The target is a bacteriocin immunity protein from Streptococcus.

Target sequence: MSGLNWFSGGNERQQQASLLIKDLVADLKQSGGKEPLQKVLLSFDEELKRGESSIPFILSRMTVAVSTVLKEHQITLSAKESDQLDDLYALLQIRYGY

Starting antibody Fv, numbered sequentially along each chain: VH: QVQLQESGAELVRPGASVKLSCKASGYTSTDYEMNWVKQRPGQGLEWIGNILPIIDTTNYNQKFKDKATLTVDKSSNTAYIQLSSPTSEDSAVYYCTRDHKNSLYWGQGTTLTVSA VL: DIQLTQSPALMSASPGEKVTMTCSASSSVNLVYWYQQKPRSSPKPWIYLTPNLSSGVPARFSGSGSGTSYSLTISSMEAEDAATYYCQQNVDVPLTFGGGTKLELK

Co-folded model of the target and the binder:
Amino acid sequence: MSGLNWFSGGNERQQQASLLIKDLVADLKQSGGKEPLQKVLLSFDEELKRGESSIPFILSRMTVAVSTVLKEHQITLSAKESDQLDDLYALLQIRYGY
Amino acid sequence: QVQLQESGAELVRPGASVKLSCKASGYTSTDYEMNWVKQRPGQGLEWIGNILPIIDTTNYNQKFKDKATLTVDKSSNTAYIQLSSPTSEDSAVYYCTRDHKNSLYWGQGTTLTVSA
Amino acid sequence: DIQLTQSPALMSASPGEKVTMTCSASSSVNLVYWYQQKPRSSPKPWIYLTPNLSSGVPARFSGSGSGTSYSLTISSMEAEDAATYYCQQNVDVPLTFGGGTKLELK
């Protein structure tokens, strides 16, 4: 299970997702008061890195968990943080493996 | 093999609180979210709410906020829904659902009948 | 809340006919899920994240769409396809389902 032909899209999408999560968490730490969202994002990043599920499925579950946290903890994202989250969710639309 | 086994059918009188269970098996982690869905006879599907064990957070559809209480027992990997003050409107099949790896799992459903 | 409107609510098809049903969202959703439900049975995952077929789903089924407009298509109706089909958004809580399309064998 190794070689460049077997990494077309999947490994790249995981790396993109993890980078976006890291950057978003860093911004959330600076604005403060968003610790529950940080915990959720980092938990899904750990899941992404473990590779036990397909990346789109993990990201789909993450969208619901983020929506839950934003509502129940009354978290408001900055414009930049919202854009970062949109970029993360855009990975759900990318067809890879071709 | 992942399974969601729900408790058996219930017949209750109006006002008698009831608690339904959903035991997950074949999992190695208790951090996966659990959802509950209601379906009245001949009707569509309504999402009741979910529970996120990782942050101990529960979200309810506003329609069910004063009706349902969702809990989880991590040691037994069992989720619960408690229905307060049941009426005939609460007679339905109740499903638990959980996304796990590459599959969406549904319990077999628990039929609740609230007698007149 | 994101409302999902399925059309038609009820339809019939003869064996071999092409079937198309729709799911319209009140605001943009990322992708949708589809479920098949037969009487006295729990809903079965059918299509996930819009074009992906769940395990065991026949190749005659397909899902398409983006944004606010999604569809489920059966290229050639078979008797076993008679069921009620639900779409679901999995983007924003409360999660919501469409009202269903009941597909009957003509």
């Amino acid at each position: 299970m190794s070689g460049l032909n077997w990494f077309s899209g999947g490994n790249e999408r995981q790396q993109q997702a993890s980078l976006l999560i890291k950057d978003l968490v860093a911004d959330l730490k600076q604005s403060g008061g968003k610790e529950p969202l940080q915990k959720v994002l980092l938990s899904f990043d750990e899941e992404l890195k473990r590779g036990e599920s397909s990346i789109p499925f993990i990201l789909s579950r993450m969208t619901v968990a983020v929506s839950t946290v934003l509502k129940e903890h009354q978290i408001t994202l900055s414009a930049k943080e919202s854009d970062q989250l949109d970029d993360l969710y855009a990975l759900l639309q990318i067809r890879y493996g071709y | 093999q992942v399974q969601l086994q729900e408790s058996g059918a219930e017949l209750v009188r109006p006002g008698a609180s009831v608690k339904l269970s959903c035991k997950a098996s074949g999992y190695t982690s208790t951090d996966y979210e659990m959802n509950w869905v209601k379906q009245r006879p001949g009707q569509g599907l309504e999402w009741i709410g979910n529970i996120l064990p990782i942050i101990d957070t529960t979200n309810y559809n506003q329609k069910f906020k004063d009706k349902a209480t969702l809990t989880v027992d991590k040691s037994s990997n069992t989720a619960y829904i408690q229905l307060s003050s049941p009426t005939s409107e609460d007679s339905a099949v109740y499903y638990c659902t959980r996304d796990h790896k590459n599959s969406l799992y549904w319990g077999q459903g628990t039929t609740l009948t609230v007698s007149a | 809340d994101i409302q999902l409107t399925q059309s038609p609510a009820l339809m019939s098809a003869s064996p071999g006919e092409k079937v198309t049903m729709t799911c319209s969202a009140s605001s943009s959703v990322n992708l949708v899920y589809w479920y098949q439900q037969k009487p006295r049975s729990s809903p079965k995952p059918w299509i996930y994240l819009t074009p992906n077929l769940s395990s065991g789903v026949p190749a005659r089924f397909s899902g398409s769409g983006s944004g606010t407009s999604y569809s489920l298509t059966i290229s050639s109706m078979e008797a076993e396809d008679a069921a009620t089909y639900y779409c679901q958004q999995n983007v924003d809580v409360p999660l919501t389902f469409g009202g269903g399309t009941k597909l009957e064998l003509k």

All structures and binding effects here are computational predictions, not experimental measurements.

Are heavy-chain I54Q and I55G, with light-chain Y33N, expected to enhance affinity or reduce it? They are expected to reduce it greatly, so the starting design remains the parent, the best design so far. In it, heavy-chain Ile54 contacts target Lys39, heavy-chain Ile55 rests against target Lys39, Val40 and Val69, and light-chain Tyr33 hydrogen-bonds to target Ser60. Glycine would leave the two valines uncovered, but the variant cannot be placed reliably, so the cause is uncertain.

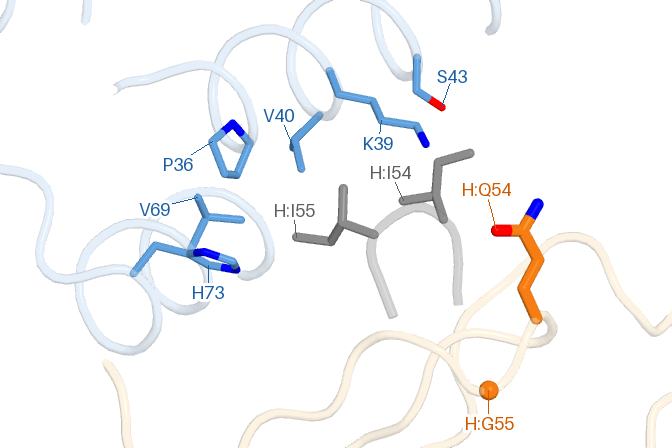
Heavy-chain I55G and I54Q are overlaid on the parent's pose near target Lys39, Val40 and Val69, with old side chains gray, new ones orange and target residues blue. Throughout, dashed lines are the polar contacts of just the one model drawn; some don't hold up in repeat predictions, and the text doesn't count them.

Would the heavy-chain P53I variant bind more weakly than the parent, or more strongly? More strongly, the prediction says, and P53I is carried forward. Neither residue at this CDR-H2 position touches the target steadily, and neighboring Ile54 loses its backbone hydrogen bond to target Lys39. Removing proline may let the loop settle differently, but the contacts do not explain the gain.

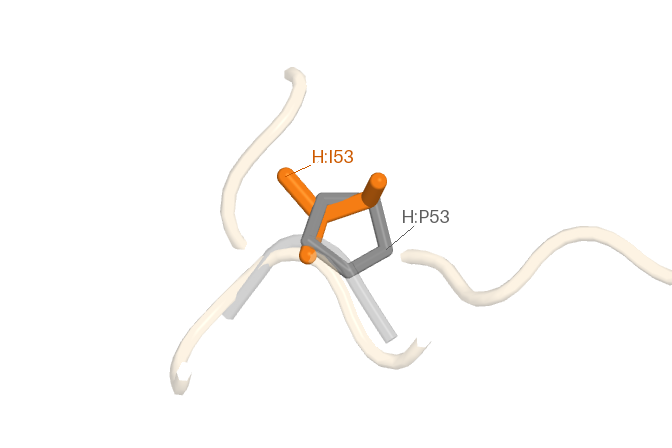
Heavy-chain P53I is shown with no target residue close enough to draw.

Is the variant with light-chain N30E and V93S a stronger binder than the parent? No, it is predicted to be about equivalent, and the parent stays. Light-chain Asn30 lies against target Leu92, whereas its replacement only grazes target Arg95. Light-chain Ser93 gives up valine's packing and backbone hydrogen bonds with target Ser67 and Lys71. The pose shifts, and new heavy-chain hydrogen bonds, including one to target Ser53, may offset the losses.

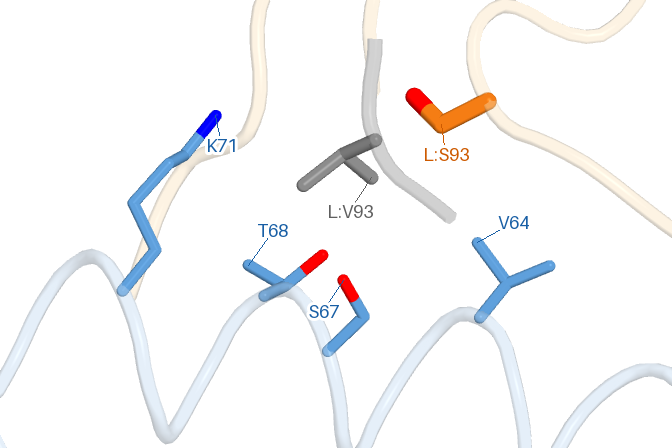
Light-chain V93S is shown with target Val64, Ser67, Thr68 and Lys71.

Should heavy-chain I54L, with light-chain Y48L and N90D, raise affinity or lower it? A large drop is expected, and none is kept. Heavy-chain Leu54 holds target Lys39 more loosely, and light-chain framework position 48 loses a faint contact with target Phe57. Light-chain Asp90 trades a hydrogen bond to target Ser60 for a backbone bond to target Thr63. A charge against nonpolar target Val64 may be costly, though its effect is not isolated.

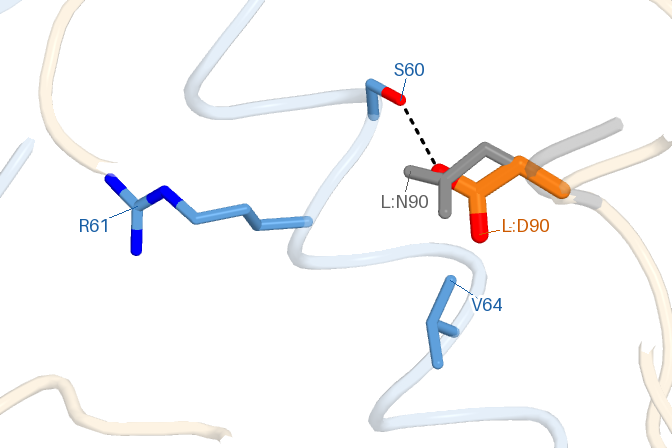
Light-chain N90D appears beside target Ser60, Arg61 and Val64.

Would heavy-chain I55V and D99E, with light-chain P51F, make binding weaker or stronger? Probably neither: predicted binding is roughly equal, and the parent stays. The shorter heavy-chain Val55 keeps target Lys39 and Val40 but misses Val69. Heavy-chain Glu99 meets target Phe57 and Arg61 as aspartate does, and light-chain Phe51 makes fuller contact with target Arg95. Small gains and losses may cancel.

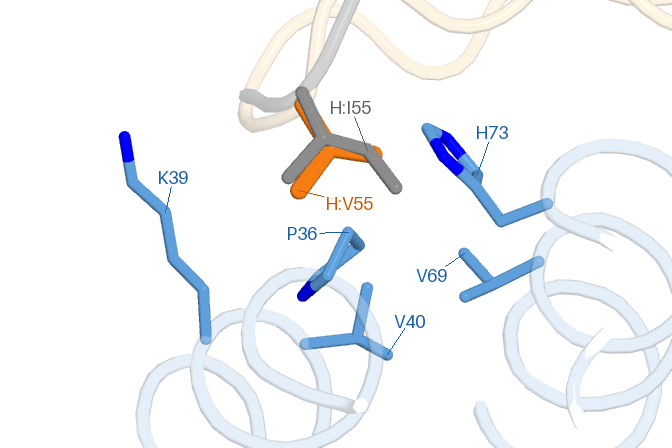
Heavy-chain I55V is shown among target Pro36, Lys39, Val40 and Val69.

Is the variant with heavy-chain D31S, D99P and N102D a stronger binder? Yes, it is predicted to be stronger, and it becomes the parent. Heavy-chain Asp31 sits near the like charge of target Glu46, while serine is neutral, touches target Ser43 and hydrogen-bonds to target Glu47. In CDR-H3, Pro99 preserves contact with target Phe57 and Arg61, and Asp102 retains the hydrogen bonds to target Ser54. Relief of repulsion is a plausible reason, but no substitution can be credited alone.

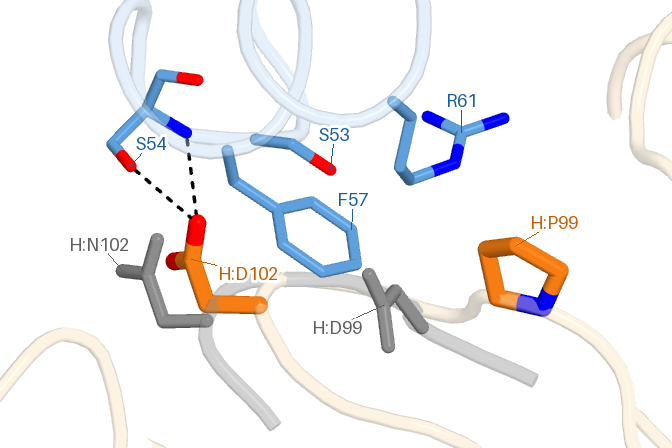
Heavy-chain N102D and D99P appear with target Ser53, Ser54, Phe57 and Arg61.

Is heavy-chain D102E expected to be affinity-enhancing or affinity-reducing? It is expected to be reducing, so aspartate stays. Glutamate still hydrogen-bonds to target Ser54, but loses the bond to that residue's backbone and the contact with target Ser53. Since the charge is unchanged, the extra methylene probably spoils the fit to this target loop.

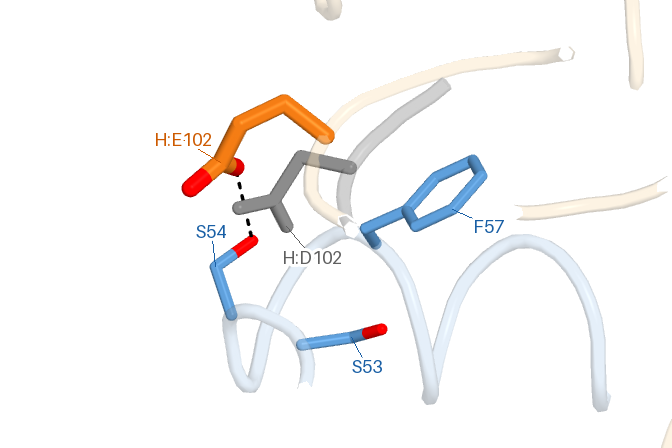
Heavy-chain D102E is shown near target Ser53, Ser54 and Phe57.

Would the variant with heavy-chain I55R and N59Y and light-chain L49F bind more weakly or more strongly? Much more weakly, by prediction, and it is set aside. In the parent, heavy-chain Ile55 covers target Pro36, Lys39, Val40 and Val69, heavy-chain Asn59 hydrogen-bonds to target Thr68, and light-chain Leu49 meets target Pro56 and Phe57. All three replacements are larger, and arginine brings positive charge toward a lysine. With no dependable model of the complex, crowding and repulsion remain guesses.

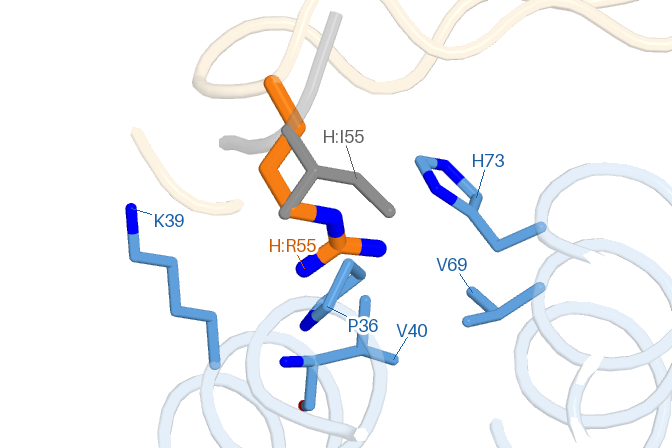
Heavy-chain I55R is overlaid on the parent's pose near target Pro36, Lys39, Val40 and Val69.

Do heavy-chain D102N and light-chain L31F give a stronger binder? Yes, modelled binding is stronger, and both are carried forward. The restored heavy-chain Asn102 keeps both hydrogen bonds to target Ser54 and adds one from its backbone to target Ser53. In CDR-L1, Leu31 only brushes target Pro56, whereas phenylalanine settles against target Pro56 and Ser60. Aromatic rings often pack well with proline, though either substitution could supply the gain.

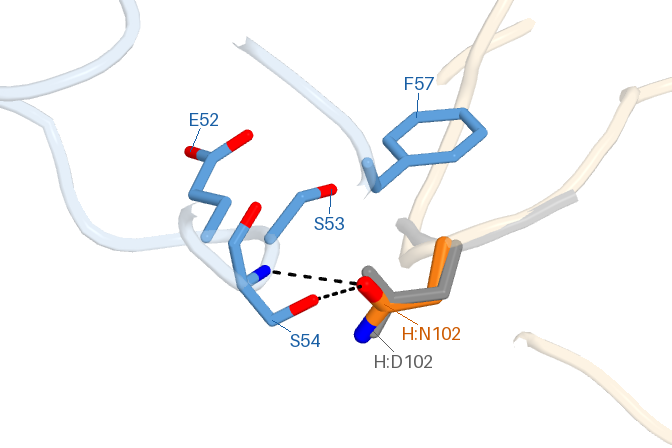
Heavy-chain D102N appears beside target Glu52, Ser53, Ser54 and Phe57.

Are heavy-chain I54V, T57V and N102D expected to enhance affinity or reduce it? They are expected to reduce it, and the parent stays. Heavy-chain Val54 sits more firmly against target Val40 and Ser43, and heavy-chain Asp102 keeps asparagine's hydrogen bonds. Heavy-chain Val57, however, lacks threonine's hydroxyl and loses both the hydrogen bond and the packing with target His73. That is the clearest structural loss, although the other substitutions may contribute.

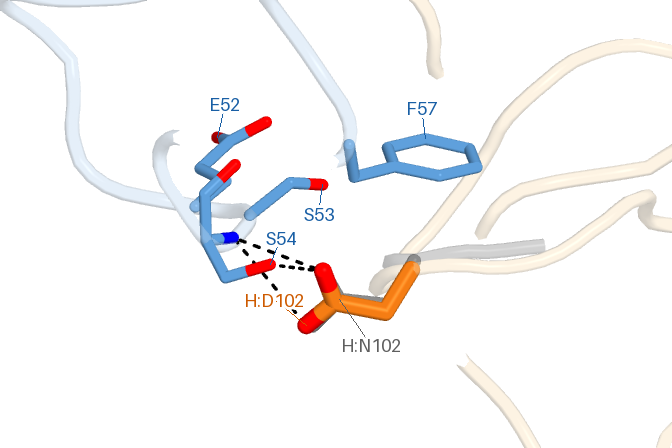
Heavy-chain N102D is shown with target Glu52, Ser53, Ser54 and Phe57.

Would the heavy-chain N102A variant bind more weakly than the parent, or more strongly? The prediction is weaker binding, so asparagine stays. Alanine has no polar side-chain group, and this position's hydrogen bonds to target Ser53 and Ser54 disappear. Heavy-chain Tyr32 also loses its bond to target Arg50. A new backbone bond between heavy-chain Lys101 and target Ser54 apparently cannot compensate.

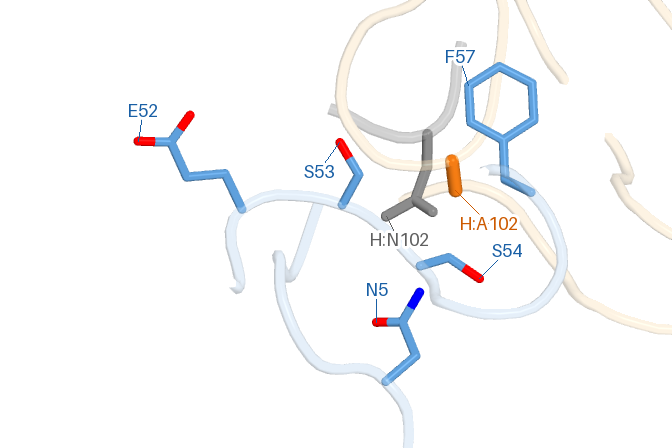
Heavy-chain N102A appears near target Ser53, Ser54 and Phe57.

Is the variant with heavy-chain I55V and light-chain N90I a stronger binder? No, it is computed to be about equivalent, and neither substitution is kept. Heavy-chain Val55 again falls short of target Val69. Light-chain Ile90 replaces asparagine's glancing contacts with packing against target Phe57 and Ser60, while light-chain Leu49 lets go of that phenylalanine. Nonpolar contact seems merely to be redistributed.

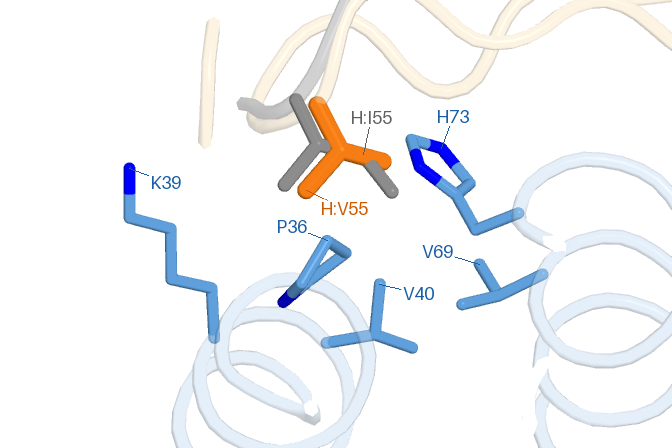
Heavy-chain I55V is shown beside target Pro36, Lys39, Val40 and Val69.

Should heavy-chain L52S raise affinity or lower it? It is expected to lower it sharply, and leucine stays. Leu52 in CDR-H2 lies against target Ala65 and Thr68, while the small, polar serine makes no lasting contact. Heavy-chain Tyr32 also loses target Glu47 and Arg50, and heavy-chain Ile55 loses target Pro36. This single substitution suggests that leucine is a hydrophobic anchor that also steadies other contacts.

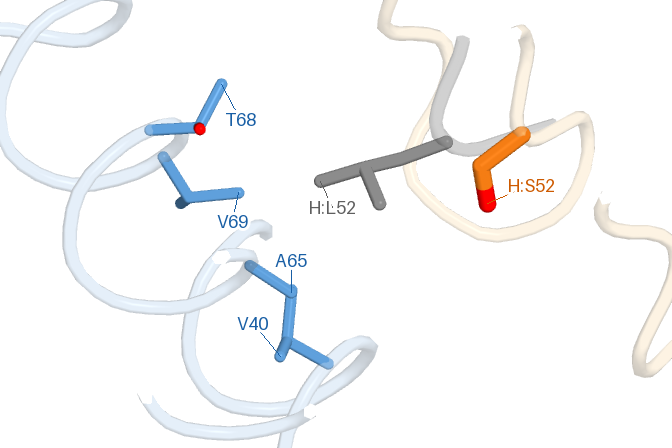
Heavy-chain L52S appears with target Val40, Ala65, Thr68 and Val69.

Would heavy-chain I54T, with light-chain N30A and F31A, make binding weaker or stronger? Far weaker, as modelled, and the parent stays. Heavy-chain Thr54 rests on target Lys39, which isoleucine only grazes here, and light-chain position 30 has no steady contact either way. Light-chain Ala31 loses the ring's packing against target Pro56 and Ser60, and heavy-chain Asn102 loses its backbone bond to target Ser53. The missing ring is the likeliest cause, though it is not tested alone.

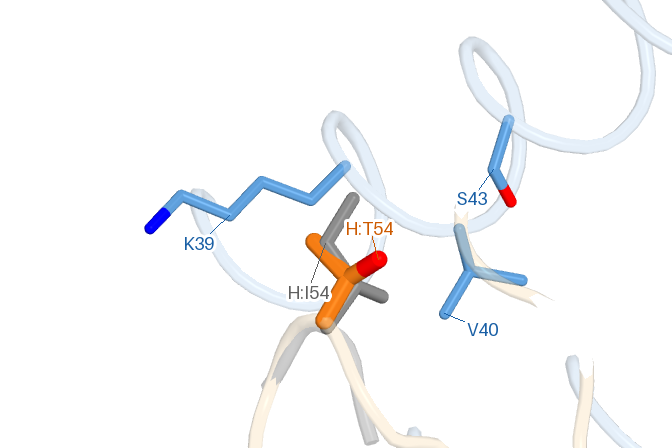
Heavy-chain I54T is shown near target Lys39, Val40 and Ser43.

Is the variant with heavy-chain E33Y and S103Y a stronger binder? No, it is predicted to be far weaker, and it is set aside. In the parent, heavy-chain Glu33 forms a salt bridge with target Arg61, and heavy-chain Ser103 just reaches target Phe57. The tyrosines remove that charge pairing and add bulk. Either could matter, but no trustworthy pose emerges to show which.

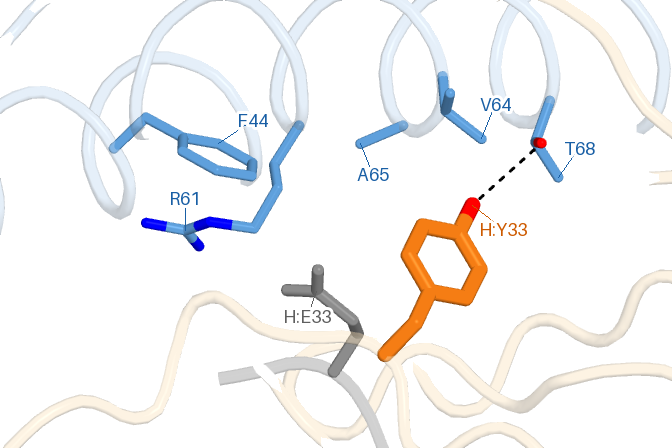
Heavy-chain E33Y appears among target Phe44, Arg61, Val64 and Ala65.

Which design is best overall? It carries heavy-chain D31S, P53I and D99P and light-chain L31F, with heavy-chain position 102 back at asparagine. It is predicted to bind far better than the start, through a confidently modelled interface.

Final sequence: VH: QVQLQESGAELVRPGASVKLSCKASGYTSTSYEMNWVKQRPGQGLEWIGNILIIIDTTNYNQKFKDKATLTVDKSSNTAYIQLSSPTSEDSAVYYCTRPHKNSLYWGQGTTLTVSA VL: DIQLTQSPALMSASPGEKVTMTCSASSSVNFVYWYQQKPRSSPKPWIYLTPNLSSGVPARFSGSGSGTSYSLTISSMEAEDAATYYCQQNVDVPLTFGGGTKLELK

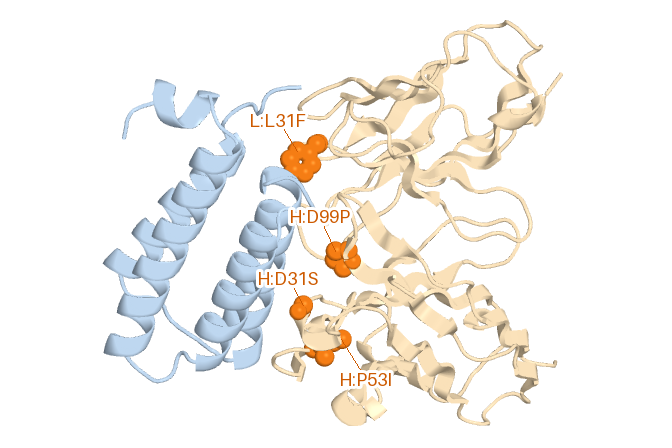
The final complex shows the target in pale blue and the binder in pale orange, with side chains that differ from the start as orange spheres.

What does this target want from a binder? The predictions favor hydrophobic side chains against its helices: heavy-chain Leu52 on target Ala65 and Thr68, heavy-chain Ile55 (or possibly valine) around target Val40, and light-chain Phe31 and Leu49 around target Pro56. They also favor well-placed polar partners: heavy-chain Glu33 for target Arg61, heavy-chain Thr57 for target His73, and a short asparagine or aspartate at heavy-chain 102 for target Ser54. On the heavy chain, isoleucine is preferred to proline at 53, and neutral serine seems to suit 31, near target Glu46 and Glu47.

The predictions argue most directly against serine at heavy-chain 52 and glutamate or alanine at heavy-chain 102. Less certainly, because the substitutions come in groups, they discourage glycine or arginine at heavy-chain 55, tyrosine at heavy-chain 33, alanine at light-chain 31 and aspartate at light-chain 90.